The target is NrdI, the class Ib ribonucleoside-diphosphate reductase assembly flavoprotein from Bacillaceae.

Target sequence: MLIVAYASLTGNVRRFIASLDGFESIEISSDTVIKSPFVLITYTTGKGQTPREVVHFLERGDNSKNLKGVIGSGNRNWGRNFCKGAKSVSSFYNVPLIHEFEMSGSLDDISIVTDKLKELKGRCKIDKMDTTE

Starting design, a minibinder of 68 residues: NEPETEEERLLAQDFRRISREFRRMLREGNSSAREVRKAHRALRFYAYQLSEFEAIRREMEELRRLRQ

In silico complex, binder last:
Amino acid sequence: MLIVAYASLTGNVRRFIASLDGFESIEISSDTVIKSPFVLITYTTGKGQTPREVVHFLERGDNSKNLKGVIGSGNRNWGRNFCKGAKSVSSFYNVPLIHEFEMSGSLDDISIVTDKLKELKGRCKIDKMDTTE
Amino acid sequence: NEPETEEERLLAQDFRRISREFRRMLREGNSSAREVRKAHRALRFYAYQLSEFEAIRREMEELRRLRQ
């Protein structure tokens, strides 16, 4: 099972998540633990930082071992800092930056992300079959 | 330079708290190699968020030296 973990400040990511069908989602908090493969959707804050709650979550326990990719929500007005919160996660944990979208995303963004998450979900299912008892 | 935003300031406070904890781990020697590696990785991620701040970079250099 592939989980969509997300952080949202002003509702943009939350609205994007509401448009995704067929995926279990969890809004992260300071004590969230995810033991299944997951993709993270995050916004950018500060001067291009990963949100503090995301930093805490990824470094809590073994959460980062299950991270399979990251998606960024951002604002193009940030220029070179666009989606840098997600880019930082991708670079540091060496996982794919699956997609970047503006604000709450377009119908095209939802379609692209849905397809990529279905593909990734299929890979996680194969991995589980390889880990026999 | 100094943190300019609330988010940067809070991240820096977390970094400093964890740095003090890491220094204590090294000094006391009671922690496993895995625990030390994990704590150092956490510090590196916080520092990654704060890479523009000289004080953070200097502390990471010092922590790397102390670990060796």

Every structure and every effect on binding described here comes from a computational prediction of the interface, not from a measurement.

The first mutant carries L10Q, in helix 1 of the binder, and in its presence predicted binding to the target appears unaffected. The original leucine rests against the target's R52, and the glutamine does the same, although nearby the binder's E8 loses its packing against the target's Q49. Glutamine has a polar tip, but its methylene groups can still lie along an arginine, which suggests that this contact does not need a fully hydrophobic side chain. The starting design remains the running best.

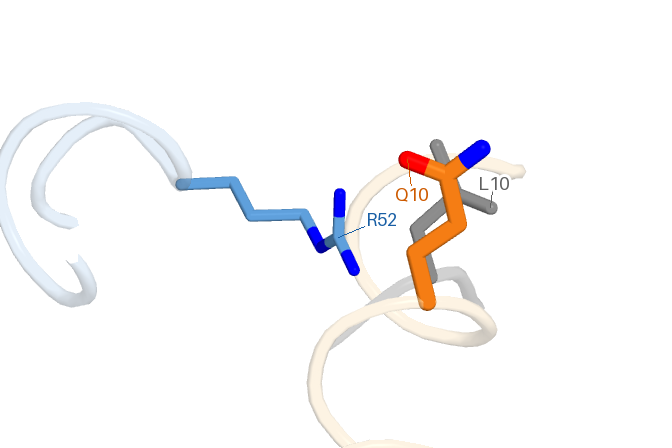
L10Q beside the target's R52, with the old side chain in gray, the new one in orange and target residues in blue. In every panel, a dashed line is a polar contact in that particular model; a bond that most other predictions lack is treated as absent in the text.

Once E8F is introduced in helix 1, the modelled interaction between binder and target weakens. In the running best, E8 lies against the target's K47 and Q49, both polar loop residues. The mutant cannot be placed on the target with confidence, so there are no new contacts to compare. A bulky, uncharged ring plausibly suits this lysine and glutamine less well than a flexible acid does. E8 is kept.

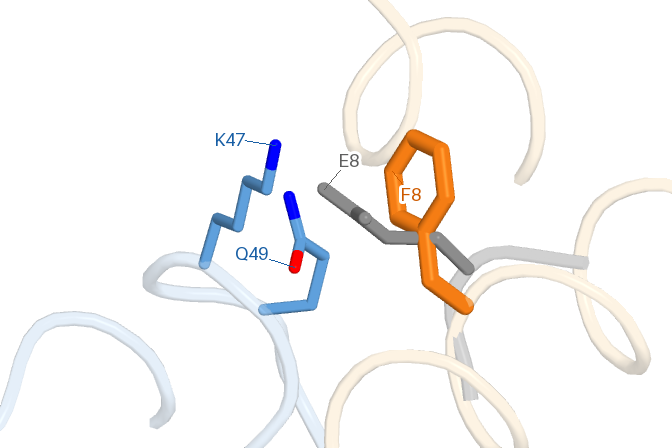
E8F, shown with the target's K47 and Q49.

After R34D, in helix 2, the binder is expected to bind much as before. R34 forms a salt bridge with the target's D62 but also sits near the like charge of the target's K65, whereas the aspartate makes no lasting contact. The binder's K38 also lets go of the target's G61, while the backbone of the binder's A42 gains a hydrogen bond to the target's E59. An attraction and a repulsion disappear together, so gains and losses may roughly cancel. The substitution is not carried forward.

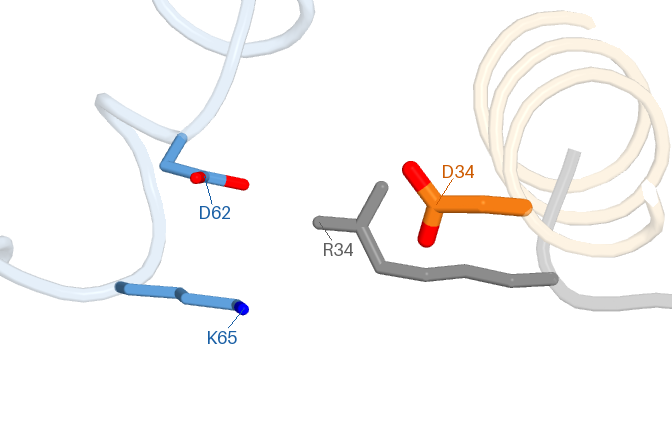
R34D, with D62 and K65 of the target.

The next substitution is R41Q, also in helix 2, and its computed effect is favorable for binding. Arginine and glutamine both lean on the target's F92, and nothing else shifts, so the contacts do not explain the gain. One possibility is that a shorter, neutral side chain costs less to withdraw from water at the edge of an aromatic patch. This mutant becomes the running best.

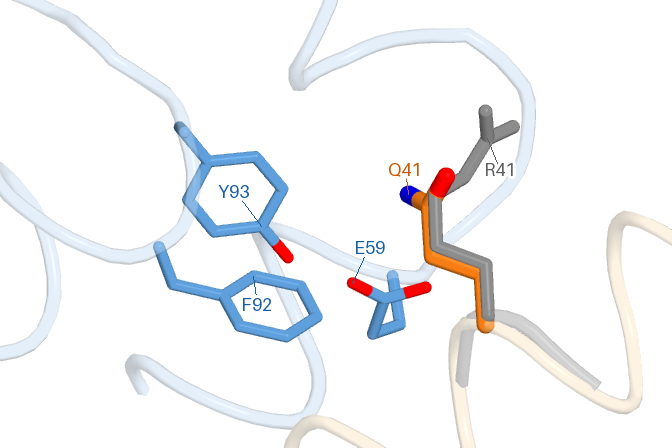
R41Q among the target's E59, F92 and Y93.

As modelled, L10G probably enhances recognition of the target. The leucine's packing against the target's R52 gives way to a hydrogen bond between the glycine backbone and that same arginine. In helix 2, the binder's A42 gains a backbone hydrogen bond to the target's E59, and the binder's F45 also comes into contact with that glutamate. Glycine usually costs a helix some stability, but here the missing side chain may let the arginine reach the main chain. That would fit the neutral result for glutamine, which takes up about as much room as leucine. L10G joins R41Q in the running best.

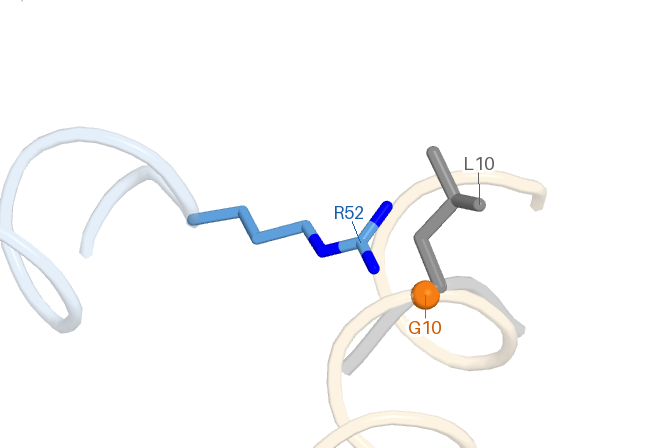
L10G next to the target's R52.

With E8D, the binder is predicted to underperform the running best. In this background E8 packs against the target's K47, and the aspartate trades that contact for a hydrogen bond to the target's Q49. The binder's F45 also loses touch with the target's E59. Because the charge is unchanged, the likely causes are the shorter reach of aspartate and its poorer fit to a helix. Taken with E8F, this suggests that neither bulk nor charge alone can stand in for glutamate, which stays.

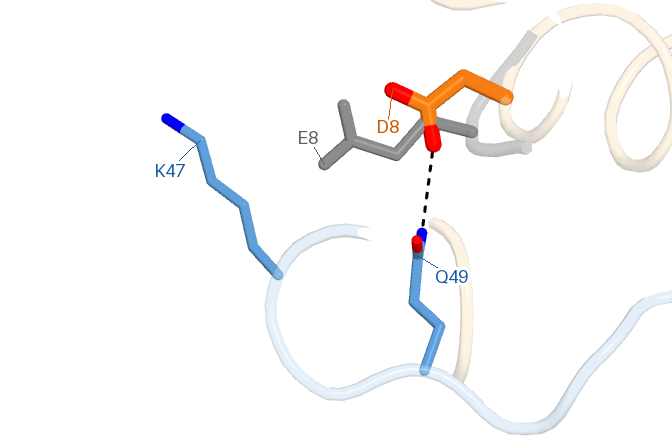
E8D, with the target's K47 and Q49 drawn.

In the presence of K38N, in helix 2, predicted binding appears unchanged. The lysine reaches the target's loop at G61, touching it and donating a hydrogen bond to its backbone, while the shorter asparagine has no stable partner. Contacts around the target's E59 are reshuffled, with the binder's A42 and F45 losing theirs and the binder's Y46 moving in. The link to the loop seems dispensable, perhaps because water can satisfy these polar groups about as well. The running best retains K38.

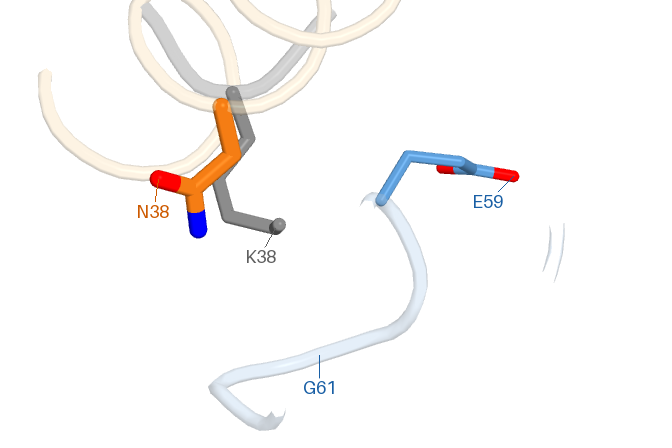
K38N near E59 and G61 of the target.

Once Y46L is introduced in helix 2, the predicted interaction persists at about the same strength. Leucine covers the target's V55, as tyrosine does. Elsewhere the binder's E7 gains a hydrogen bond to the target's T45, while the binder's G10, F45 and Q49 lose contacts with the target's R52, E59 and V55, respectively. Position 46 apparently needs to offer the valine little more than a nonpolar surface, which an aliphatic side chain can supply. With no clear gain, Y46 stays.

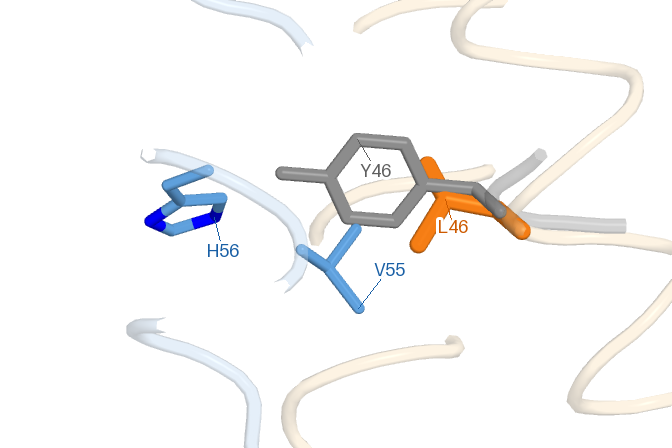
Y46L, shown with the target's V55 and H56.

After E4W, in the loop ahead of helix 1, the binder is expected to bind more loosely. E4 forms a salt bridge with the target's K47 in the running best, and tryptophan finds no persistent contact to replace it. The binder's A42 and F45 also disengage from the target's E59. The simplest reading is that a useful charge pair has been exchanged for a large ring with nowhere to settle. The mutant is set aside.

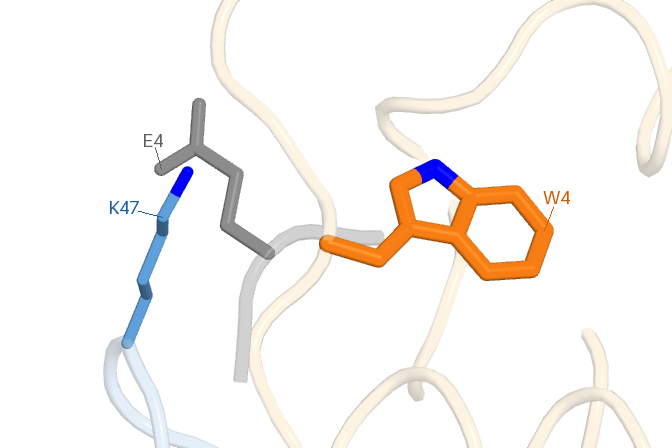
E4W and the target's K47.

For R44V, in helix 2, the computed effect is strongly unfavorable for binding. R44 lies against the target's F92, an arrangement that suits arginine because both its long stem and its flat, charged head can interact with an aromatic ring. The valine mutant yields no reliable binding geometry. Valine may be too short to reach the ring, and its branching close to the backbone is also unhelpful in a helix. R44 is retained.

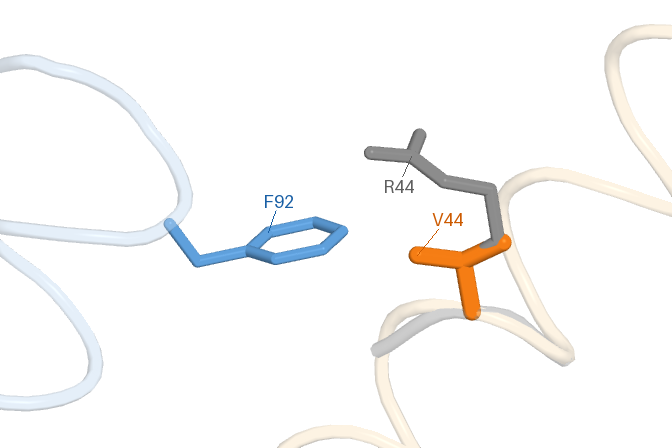
R44V laid onto the earlier design's pose, with the target's F92.

According to the prediction, R44Y probably impairs recognition of the target severely. The arginine's contact with the target's F92 again gives way to a complex whose arrangement is uncertain. Tyrosine is large and could in principle stack on phenylalanine, so lack of size cannot account for both results at this position. The site more likely depends on arginine's particular mix of length, flexibility and positive charge, though these mutants do not separate those properties. The running best is unchanged.

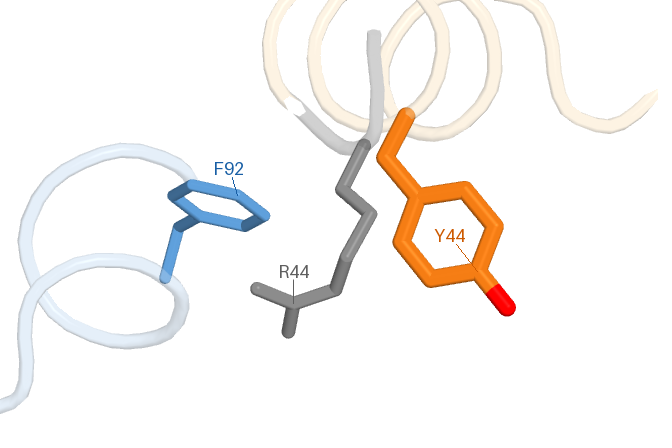
R44Y, shown with F92 of the target.

With F45Q, the binder is predicted to underperform the running best by a wide margin. F45 projects from helix 2 into the middle of the site, touching V55, L58 and E59 on one target helix and F92 and Y93 on another. No trustworthy placement emerges for the glutamine mutant. A phenyl ring is well suited to this largely hydrophobic surface, whereas an amide would fill less of it and give up hydrogen bonds to water. F45 therefore looks like a central anchor, and it is kept.

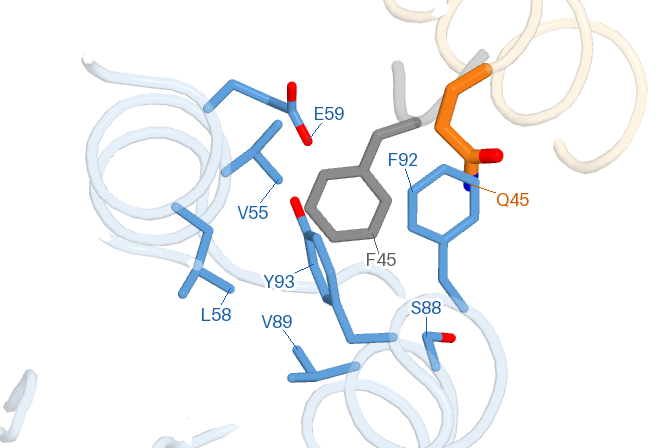
F45Q superimposed on the earlier design's pose, with the target's V55, L58, E59, S88, V89, F92 and Y93.

In the presence of Y48L, a turn further along helix 2, predicted binding appears enhanced. Tyrosine touches the target's S88 and F92, while leucine keeps only the contact with F92. Its neighbors adjust: the binder's F45 leaves the target's E59 and picks up the target's T50 and V89, and the binder's Q49 now packs against the target's own Q49. The smaller hydrophobic side chain may let helix 2 seat more snugly, bringing its phenylalanine onto more nonpolar surface. Y48L is carried forward with R41Q and L10G.

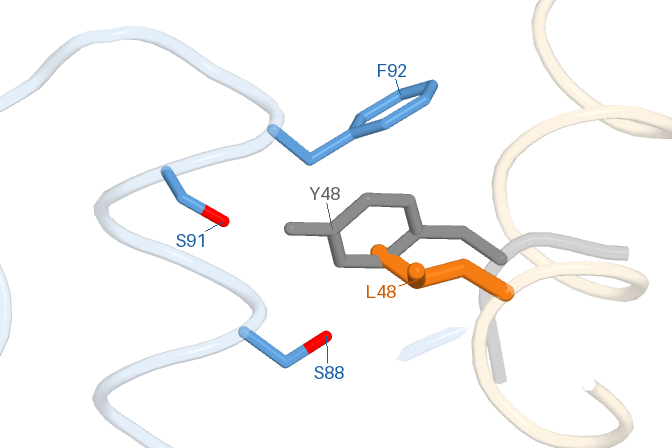
Y48L beside the target's S88, S91 and F92.

Once L11Q is introduced in helix 1, the modelled interaction weakens sharply. L11 is tucked against the target's Q49 and R52. Glutamine still touches that arginine and adds a hydrogen bond to the backbone of the target's T50, and the binder's F45 gains contact with the target's S88. However, the binder's K38, Q41 and A42 all lose the hydrogen bonds they make to the target's E59 in the running best. Leucine's nonpolar packing may help set the position of both helices, and a new local hydrogen bond does not appear to repay its loss. L11 stays.

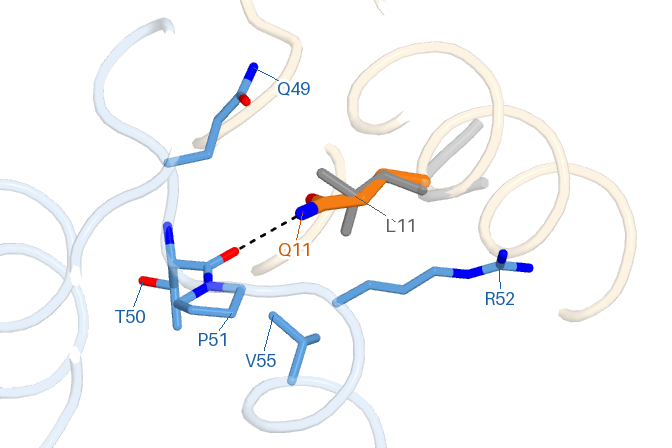
L11Q among the target's Q49, T50, P51, R52 and V55.

After Q13E, also in helix 1, the binder is expected to bind as before. Q13 only grazes the target's R52, whereas glutamate forms a salt bridge with it. That arginine already pairs with the binder's D14, so another acid may add little, especially once the cost of stripping water from the charges is paid. The substitution is not adopted.

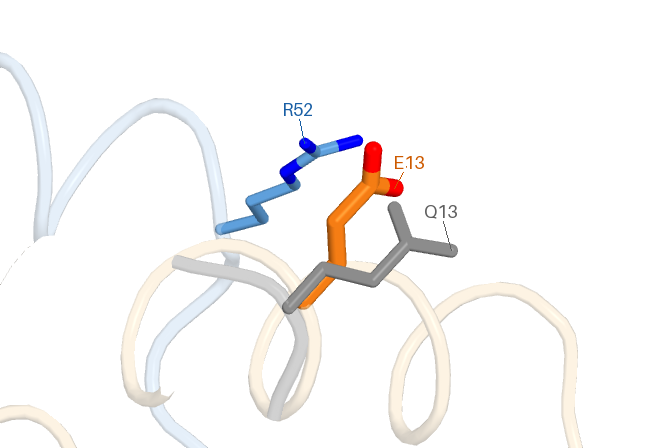
Q13E, with the target's R52 drawn.

For R67Y, near the binder's C-terminus in helix 3, the computed effect is neutral for binding. Neither arginine nor tyrosine makes a sustained contact with the target, which fits the outcome. A salt bridge appears elsewhere, between the binder's E52 and the target's K47, but brings no evident benefit. The running best keeps R67.

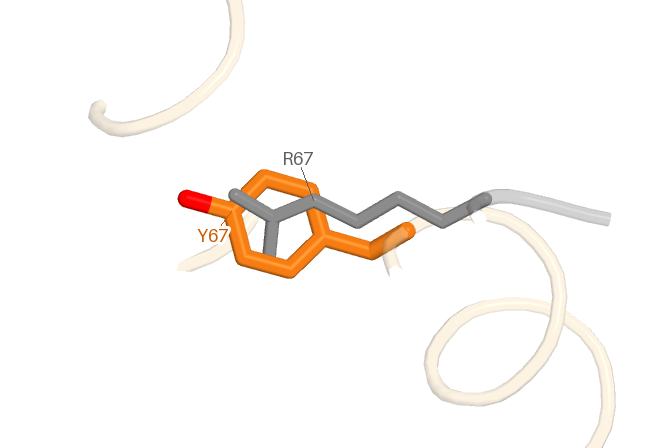
R67Y, with no target residue close enough to be drawn.

The best design overall combines R41Q, L10G and Y48L. It is predicted to bind far better than the starting design, and its interface is modelled with confidence.

Final sequence: NEPETEEERGLAQDFRRISREFRRMLREGNSSAREVRKAHQALRFYALQLSEFEAIRREMEELRRLRQ

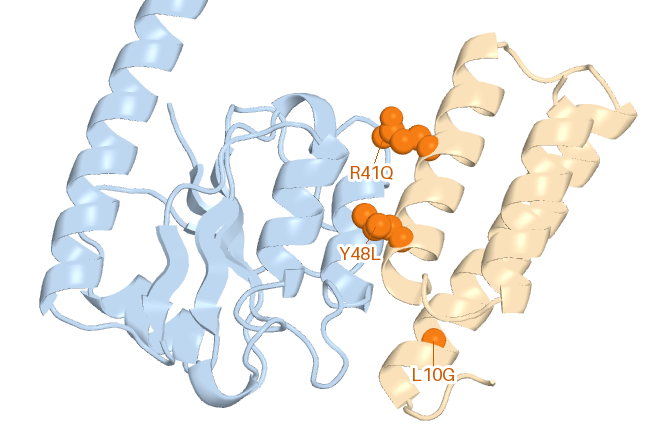
The whole final complex, with the target in pale blue, the binder in pale orange and the side chains that differ from the start as orange spheres.

The predictions favor a binder whose helix 2 covers the target's hydrophobic patch of V55, V89, F92 and Y93. On the binder, this means phenylalanine at 45 in the center, with arginine at 44 against the target's F92. Around the same ring, glutamine is preferred to arginine at binder position 41, and leucine to tyrosine at 48. Either tyrosine or leucine serves at 46. The binder's Q49 adds hydrogen bonds to the target's T50 and S88, although no mutant tests its importance.

Toward the binder's N-terminus, the predictions favor leucine at 11, glycine at 10, where the backbone meets the target's R52, and glutamates at 4 and 8, facing the target's K47 and Q49. The binder's E7 and D14 also engage the target's R52 but are likewise untested. Binder positions 13, 34, 38 and 67 tolerate the substitutions tried. The changes to avoid are glutamine in place of the hydrophobic residues at 11 and 45, valine or tyrosine at 44, tryptophan at 4, and phenylalanine or aspartate at 8. An added hydrogen bond or salt bridge is not enough by itself to improve predicted binding, and the computed results favor preserving close nonpolar packing first.